Reading a nanobody interface on a uracil-DNA glycosylase-like protein

The target, a uracil-DNA glycosylase-like domain-containing protein from Bradyrhizobium: MDKAKALLELVAKRRRETHTQYHHFHSFDGGIWDFDYVVPWTKSACNLNARLMIIGQDWASEEFLRSPKNNKPDRIAARKATGQDEKLRTNRRLKELLEKHFSLSFSETYATDVFVFIKPGDMGTNIPKPDMLYCACKYTFPQIDQVQPVMAICLGAATFNSLREALKYPAMPFKEACEPSPHTVYSRTRTEIFGVPHTGFRGESNAGGMENVDRIWARLAEHFSNKHSSTPSTLVQPPPDHPCG

The starting nanobody: QVQLVESGGGLVQAGGSLRLACIASGRTISFYAMAWFRQAPGKEREFVAAIRGFDDDTYYGESVKGRFTISRDNAKNTVYLQMNRLKPEDTAVYFCAAVIPFFDTEGLEENIDFWGQGTQVTVSS

A model of the two together, with the target as the first chain:
């Protein structure tokens, strides 16, 4: 199947969502955020053959998108062009970690978010577990099915555990989630799923600071390189199972 | 907070039909798996039917399969249980429940966020 076409079908599903509990990308700024990607972030990281996926929690909140300081013309133009806001520390730090440890640019990855709507409140507003799991099952895993990465890195505990619980595993303490063994594996694509601390100030502080975060990334990058260099050319197709059922 | 209110119960003759409704308020039910359970006097609570939020896939207990149909109307934030060819054994209090969306029929009660208060269904012979 054409990967690009299958991903556009997911975008069509997102556009047909009819709930009123959350806003949609098309509800803001005359619809300029309603790109032909499941979430806007993917616009800058849409490598359909990526071996590494990056999975965040959500793209933006209502208060972020309505705040005048976040929506000056140059910021809107940059965000429309890239699907991200590079003035956010979280985005700059992520790019630094990818380049330093994986020798990858952001554009060489496939990036997405679990939550595909706009939450009320600010960027720190929690998203209830059922809502995260709904999005993981309907949108996140179908994107993994198409891209078939070797590794997916989840930013933060809520993101990681929503994928883990969608695979019918219990939630895992985040310190364990950052260890390379044991891992959470999506058997359908053989994708190994890891968590890393969120790259915001609080996330890195809670993880023991920037040096400890760098060590976590270095270990994952070493694991990623070992899988690549030792992988034979023949891969077994995973059995067709829905991850959430 | 989600509140679930069942309606549509009552007395019906064997072979008849009833349609139960469960109206949710507070949040959309489209993100949940929604389920019906029933409990007859002196018996353990029994799974009846479920519908998942993300794909609308449906699941039925063996004793009701082919006779009962679960459905939902997201515009009305409502889940229905159409009960056909009712038997005296179907007599119970029927409960609506909101369930974490990724679970199948095993362990459903352990993953319920919200229960309704129940509606009585009585099937006379």
């Amino acid at each position: 199947m054409d990967k690009a076409k299958a991903l556009l079908e997911l975008v069509a599903k997102r556009r047909r969502e009819t709930h009123t509990q959350y806003h949609h990308f098309h509800s803001f700024d005359g619809g300029i955020w309603d790109f032909d990607y499941v979430v806007p972030w993917t616009k800058s990281a849409c490598n359909l053959n990526a071996r590494l996926m990056i999975i965040g929690q959500d793209w933006a909140s209502e208060e972020f998108l309505r705040s005048p300081k976040n929506n000056k013309p140059d910021r809107i133009a940059a965000r429309k062009a890239t699907g991200q806001d590079e003035k956010l520390r979280t985005n700059r730090r992520l790019k630094e970690l990818l380049e330093k440890h994986f020798s990858l640019s952001f554009s060489e990855t496939y990036a997405t978010d679990v939550f595909v709507f706009i939450k009320p409140g600010d960027m720190g507003t929690n998203i209830p577990k059922p809502d995260m799991l709904y999005c993981a099952c309907k949108y996140t895993f179908p994107q993994i099915d198409q891209v078939q990465p070797v590794m997916a890195i989840c930013l933060g505990a809520a993101t990681f555990n929503s994928l883990r619980e969608a695979l019918k595993y219990p939630a895992m303490p985040f310190k364990e989630a950052c260890e390379p063994s044991p891992h959470t594996v999506y058997s359908r694509t053989r994708t190994e799923i890891f968590g890393v601390p969120h790259t915001g100030f609080r996330g890195e502080s809670n993880a023991g600071g920037m040096e400890n975060v760098d060590r976590i990334w270095a270990r994952l990058a070493e694991h990623f390189s070992n899988k690549h260099s030792s992988t034979p050319s023949t891969l077994v197709q995973p059995p067709p199972d829905h991850p959430c059922g | 907070q989600v509140q679930l209110v069942e309606s549509g119960g009552g007395l019906v003759q064997a072979g008849g039909s009833l349609r139960l409704a469960c109206i949710a308020s507070g949040r959309t039910i489209s993100f949940y798996a929604m389920a019906w359970f029933r409990q007859a006097p002196g018996k353990e609570r029994e799974f009846v039917a479920a519908i998942r939020g993300f794909d609308d896939d449906t699941y039925y207990g063996e004793s009701v399969k082919g006779r009962f149909t679960i459905s939902r109307d997201n515009a009305k934030n409502t889940v229905y249980l159409q009960m056909n060819r009712l038997k005296p054994e179907d007599t119970a209090v029927y409960f609506c429940a909101a369930v974490i969306p990724f679970f199948d029929t095993e362990g459903l009660e352990e993953n319920i966020d919200f229960w309704g208060q129940g509606t009585q269904v009585t099937v006379s012979s």

Residues are numbered sequentially along each chain, not by an antibody scheme. All structures and outcomes here are computed, and none comes from a binding experiment.

The site combines helices and neighbouring loops. In the starting model, the nanobody's CDR1 places Arg27 against target Pro128, with a salt bridge to Asp131. Beside it, binder Phe31 nestles among target His19, Tyr22, Phe117, Asp131 and Tyr134, and binder Tyr32 rests on Pro130. From CDR2, Phe54 covers target Tyr134, Cys137 and Lys138, plus His242 and Cys244 in the C-terminal tail, while Arg52 hydrogen-bonds to that tail. From CDR3, Pro101 and Phe102 lie across target Pro130, Leu133, Glu165 and Ala166, and Asp104 forms a salt bridge with target Lys168.

Each variant carries a change in the nanobody and is compared with the incumbent, the best design so far, which at first is the starting sequence.

Problem: What does R52Y, in CDR2, do to the starting design?

Solution: The variant ranks far worse and is dropped. Binder Arg52 donates a hydrogen bond to the backbone of target Cys244, whereas with tyrosine the model finds no reliable placement for the nanobody. A rigid, neutral ring may be a poor substitute for a flexible, charged chain, but there are no trustworthy new contacts to confirm this.

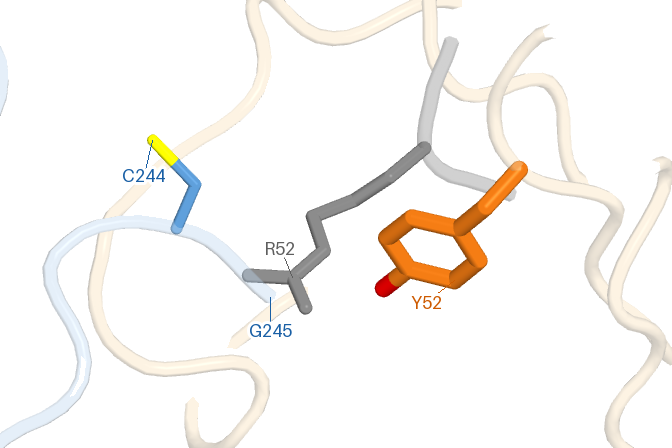
R52Y near target Cys244 and Gly245, with the old side chain in gray, the new one in orange and target residues in blue. Each close-up shows one of several predicted models, with close polar atoms joined by dashes; the text counts only contacts that most of the models share.

Problem: How does Y32M, in CDR1, compare?

Solution: Predicted binding is much weaker, so Tyr32 stays. The tyrosine lies against target Pro130, and the methionine variant has no dependable binding mode. Aromatic faces stack well on proline rings, and a flexible methionine probably cannot supply the same flat surface.

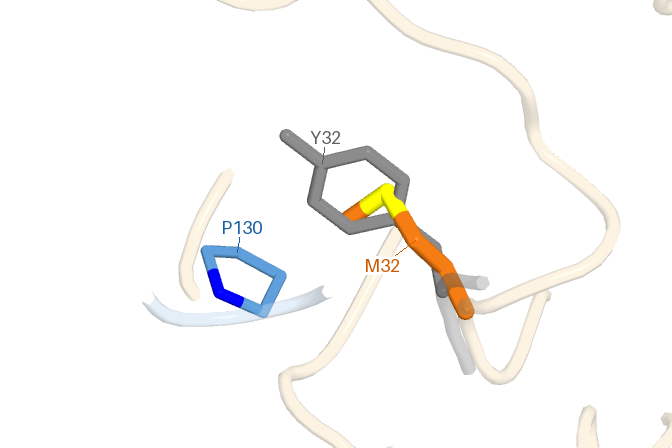
Y32M beside target Pro130.

Problem: What follows from P101F, in CDR3?

Solution: This change is expected to reduce affinity and is not kept. Binder Pro101 fits against target Pro130 and Leu133, but with phenylalanine the docking becomes uncertain. Both residues are nonpolar, so the likelier difficulty is the added bulk or the loss of proline's restraint on the loop backbone.

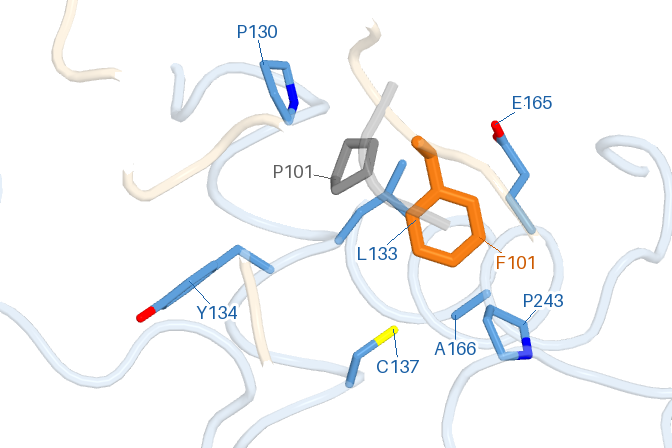
P101F among target Pro130, Leu133, Tyr134 and Cys137.

Problem: Back in CDR2, how does R52V fare?

Solution: It ranks far below the incumbent, and Arg52 remains. Valine cannot make arginine's hydrogen bond to target Cys244, and no convincing complex emerges. Since a large ring and a small branched group both fare badly, size alone seems an unlikely cause. Arginine's charge, reach or support of the nearby loops could matter.

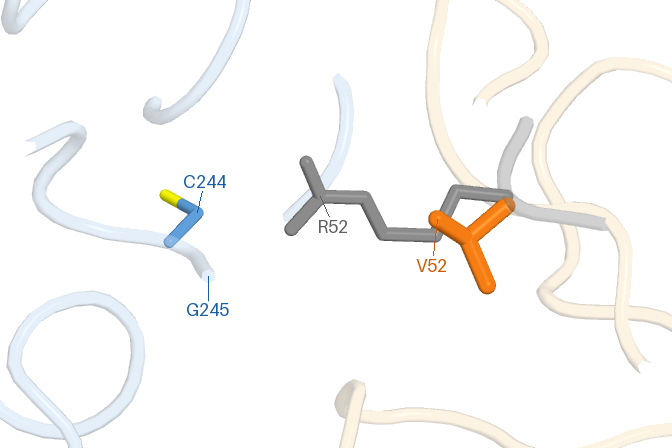
R52V laid onto the earlier design's pose, near target Cys244 and Gly245.

Problem: What is the effect of F54W, also in CDR2?

Solution: Predicted binding is stronger, and this variant becomes the incumbent. Like the phenylalanine, Trp54 covers target Tyr134, Cys137 and Lys138, but it no longer meets His242 or Cys244. Meanwhile CDR3 gains contacts: binder Pro101 reaches target Tyr134, Phe103 meets Phe141, and the Glu106 backbone hydrogen-bonds to Lys168. The broader indole may seat the nanobody better on the helical face.

Binder Arg52 also loses its hydrogen bond to target Cys244. That bond is therefore dispensable here, and may not be why the arginine was hard to replace.

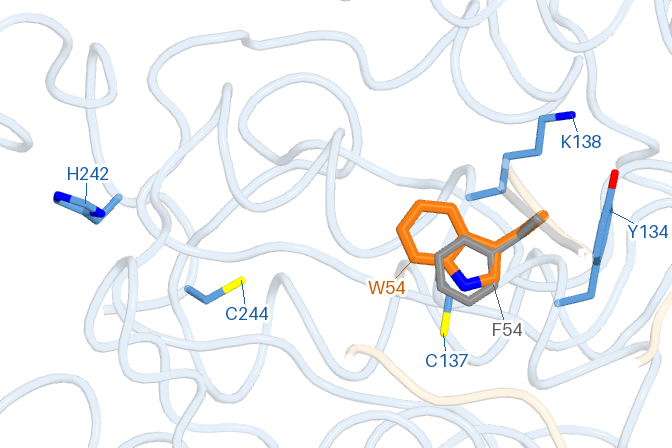
F54W with target Tyr134, Cys137, Lys138, His242 and Cys244.

Problem: With Trp54 in place, what does F103L do in CDR3?

Solution: The variant ranks better and takes over as incumbent. Binder Phe103 touches target Phe141 and Leu167 and shares a backbone-to-backbone hydrogen bond with Ala166. Leucine preserves all of this and also reaches Cys137. Its compact, branched shape plausibly fits this hydrophobic patch more closely than a flat ring does.

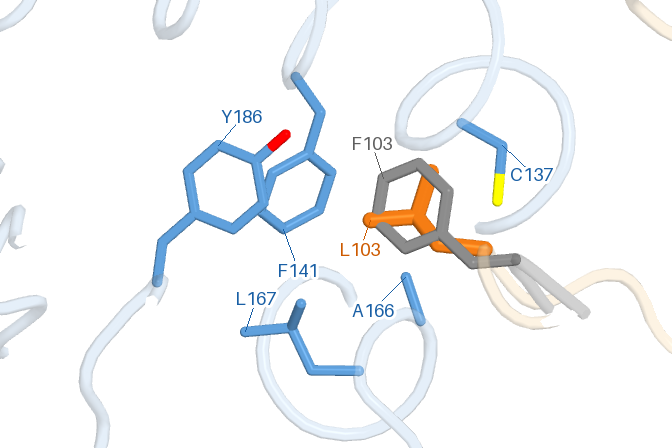
F103L among target Cys137, Phe141, Ala166, Leu167 and Tyr186.

Problem: How does the neighbouring change F102R turn out?

Solution: Affinity is expected to fall, so Phe102 is retained. In the incumbent its ring lies on target Ala166 and Lys168. Arginine touches both and adds contact with Glu165, including a hydrogen bond to its backbone. The extra bond may not repay the cost of shielding a charge from water and placing it near the positive Lys168. More contacts need not make a better design.

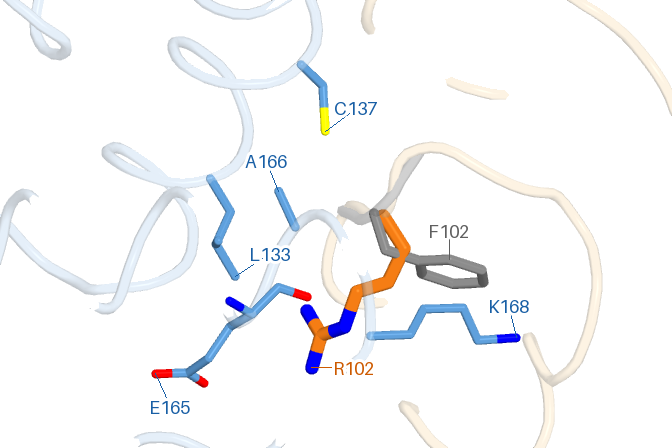
F102R with target Leu133, Glu165, Ala166 and Lys168.

Problem: What happens with S30I, in CDR1?

Solution: The ranking is essentially unchanged, and the incumbent stands. Binder Ser30 only grazes target His19 and Tyr134, while isoleucine settles against His19. Farther away, binder Ile100 picks up target Lys129, Pro130 and Leu133. These additions bring no clear benefit, and the contacts do not show why.

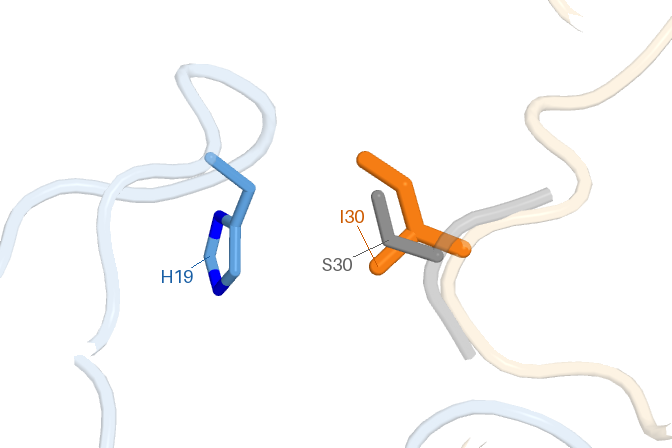
S30I beside target His19.

Problem: How does F31H, in the same loop, compare?

Solution: Predicted binding weakens sharply, and the change is discarded. Binder Phe31 sits in a pocket lined by target His19, Gln21, Tyr22, Phe117, Asp131 and Tyr134. With histidine, the model cannot place the nanobody with confidence. A smaller, more polar ring probably fills this largely aromatic pocket less well and is costlier to remove from water.

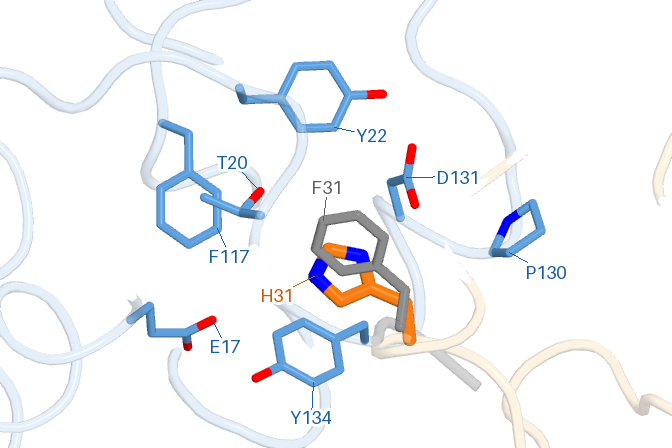
F31H with target Tyr22, Phe117, Asp131 and Tyr134.

Problem: What about F31M at that position?

Solution: It ranks worse than the incumbent, and Phe31 stays. Methionine keeps contact with target His19, Tyr22, Phe117, Asp131 and Tyr134 but loses Gln21. The drop is smaller than with histidine. Together the two variants suggest that nonpolar character helps and that a broad nonpolar ring suits the pocket best.

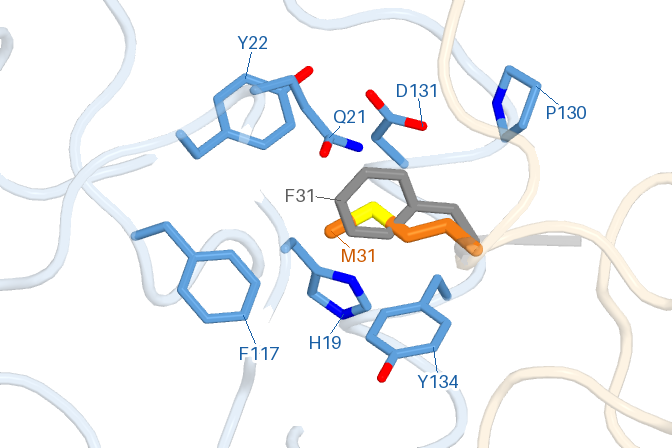
F31M among target His19, Gln21, Tyr22, Phe117, Asp131 and Tyr134.

Problem: What does D104T, in CDR3, do?

Solution: The change is expected to enhance affinity, and it is carried forward with Trp54 and Leu103. Binder Asp104 began in a salt bridge with target Lys168, but by this stage it only brushes that lysine, as does the threonine. Elsewhere, binder Ile100 comes to rest on target Lys129, Pro130 and Leu133, and the Glu106 backbone gives up its hydrogen bond to Lys168.

Threonine may remove a poorly paired charge or favor a better loop shape. The Ile100 contacts are an incomplete explanation, since they also appear with S30I, where the ranking holds steady.

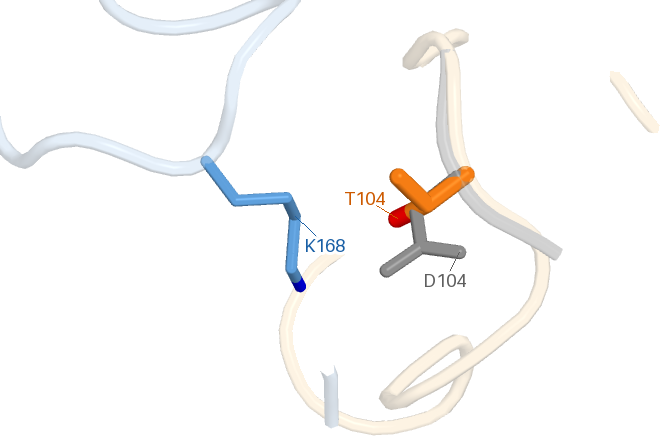
D104T near target Lys168.

Problem: Further along CDR3, what is the result of G107S?

Solution: The variant ranks much worse, so Gly107 is kept. The glycine backbone hydrogen-bonds to target Lys168, whereas serine makes only glancing contact. Binder Ile100 also loses its hold on target Lys129, Pro130 and Leu133. Glycine permits backbone angles that other residues resist, so even a small side chain may reshape the loop.

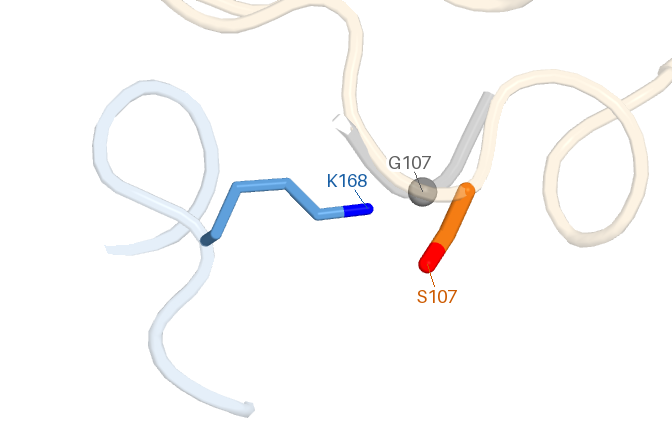
G107S near target Lys168.

Problem: How does P101I fare in this CDR3?

Solution: Predicted binding is far weaker, and the incumbent keeps its proline. Binder Pro101 now lies against target Pro130, Leu133 and Tyr134, while the isoleucine variant yields no reliable arrangement. As with phenylalanine, hydrophobicity is not enough. Proline's compact ring and restricted backbone are the likely advantages.

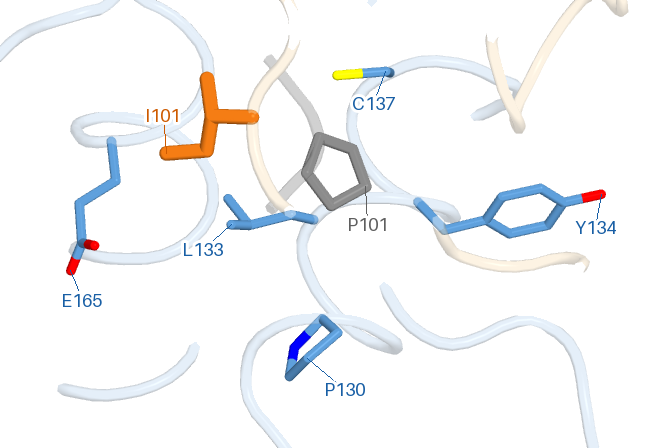
P101I among target Pro130, Leu133, Tyr134 and Cys137.

Problem: What comes of F102V, next to that proline?

Solution: The design ranks far worse and is set aside. Binder Phe102 spans target Ala166 and Lys168, and with valine the position of the nanobody is uncertain. Valine may simply be too short. Arginine, which has the reach, costs less and still gives a defined complex, suggesting that size matters here and that an uncharged ring provides it best.

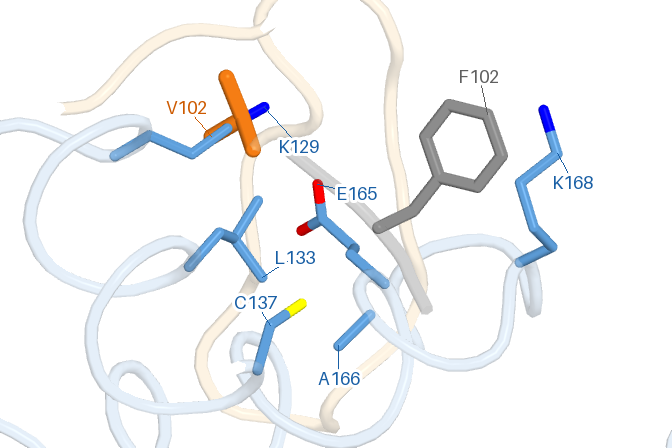
F102V laid onto the earlier design's pose, near target Leu133, Glu165, Ala166 and Lys168.

The best design overall is F54W/F103L/D104T, which ranks far better than the start and has a confidently predicted interface: QVQLVESGGGLVQAGGSLRLACIASGRTISFYAMAWFRQAPGKEREFVAAIRGWDDDTYYGESVKGRFTISRDNAKNTVYLQMNRLKPEDTAVYFCAAVIPFLTTEGLEENIDFWGQGTQVTVSS

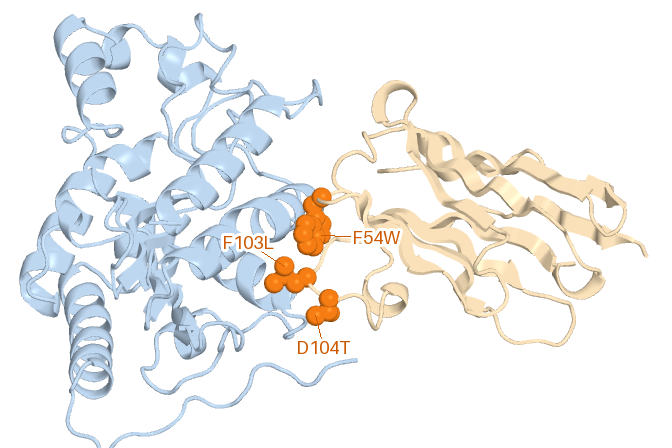
The final complex, with the target in pale blue, the nanobody in pale orange and the side chains that differ from the start as orange spheres.

For this target, the predictions favor well-fitted nonpolar side chains along the helical surface from Pro130 to Phe141. On the binder, that means phenylalanine at 31 for the pocket by target Tyr22 and Tyr134, tyrosine at 32 over Pro130, and tryptophan at 54 across Tyr134, Cys137 and Lys138. In CDR3 they favor proline at 101, a large uncharged ring at 102 over target Ala166 and Lys168, and leucine at 103 against Cys137, Phe141 and Leu167, with its backbone bonded to Ala166.

Polar contacts complete the modelled interface. Binder Arg27 pairs with target Asp131, while target Lys168 engages the Gly107 backbone, Glu110 and Asn111. Arg27, Glu110, Asn111 and the nonpolar contact residue Ile100 are never varied, so their importance is untested. Threonine is preferred to aspartate at 104, and extra bulk at 30 offers no clear gain.

The predictions argue against giving up the rings at binder positions 31, 32 and 102, putting a positive charge at 102, or replacing Pro101 or Gly107, which probably shape the loop. They also favor keeping Arg52, although its role is unexplained and the best design does without contact to the target's tail.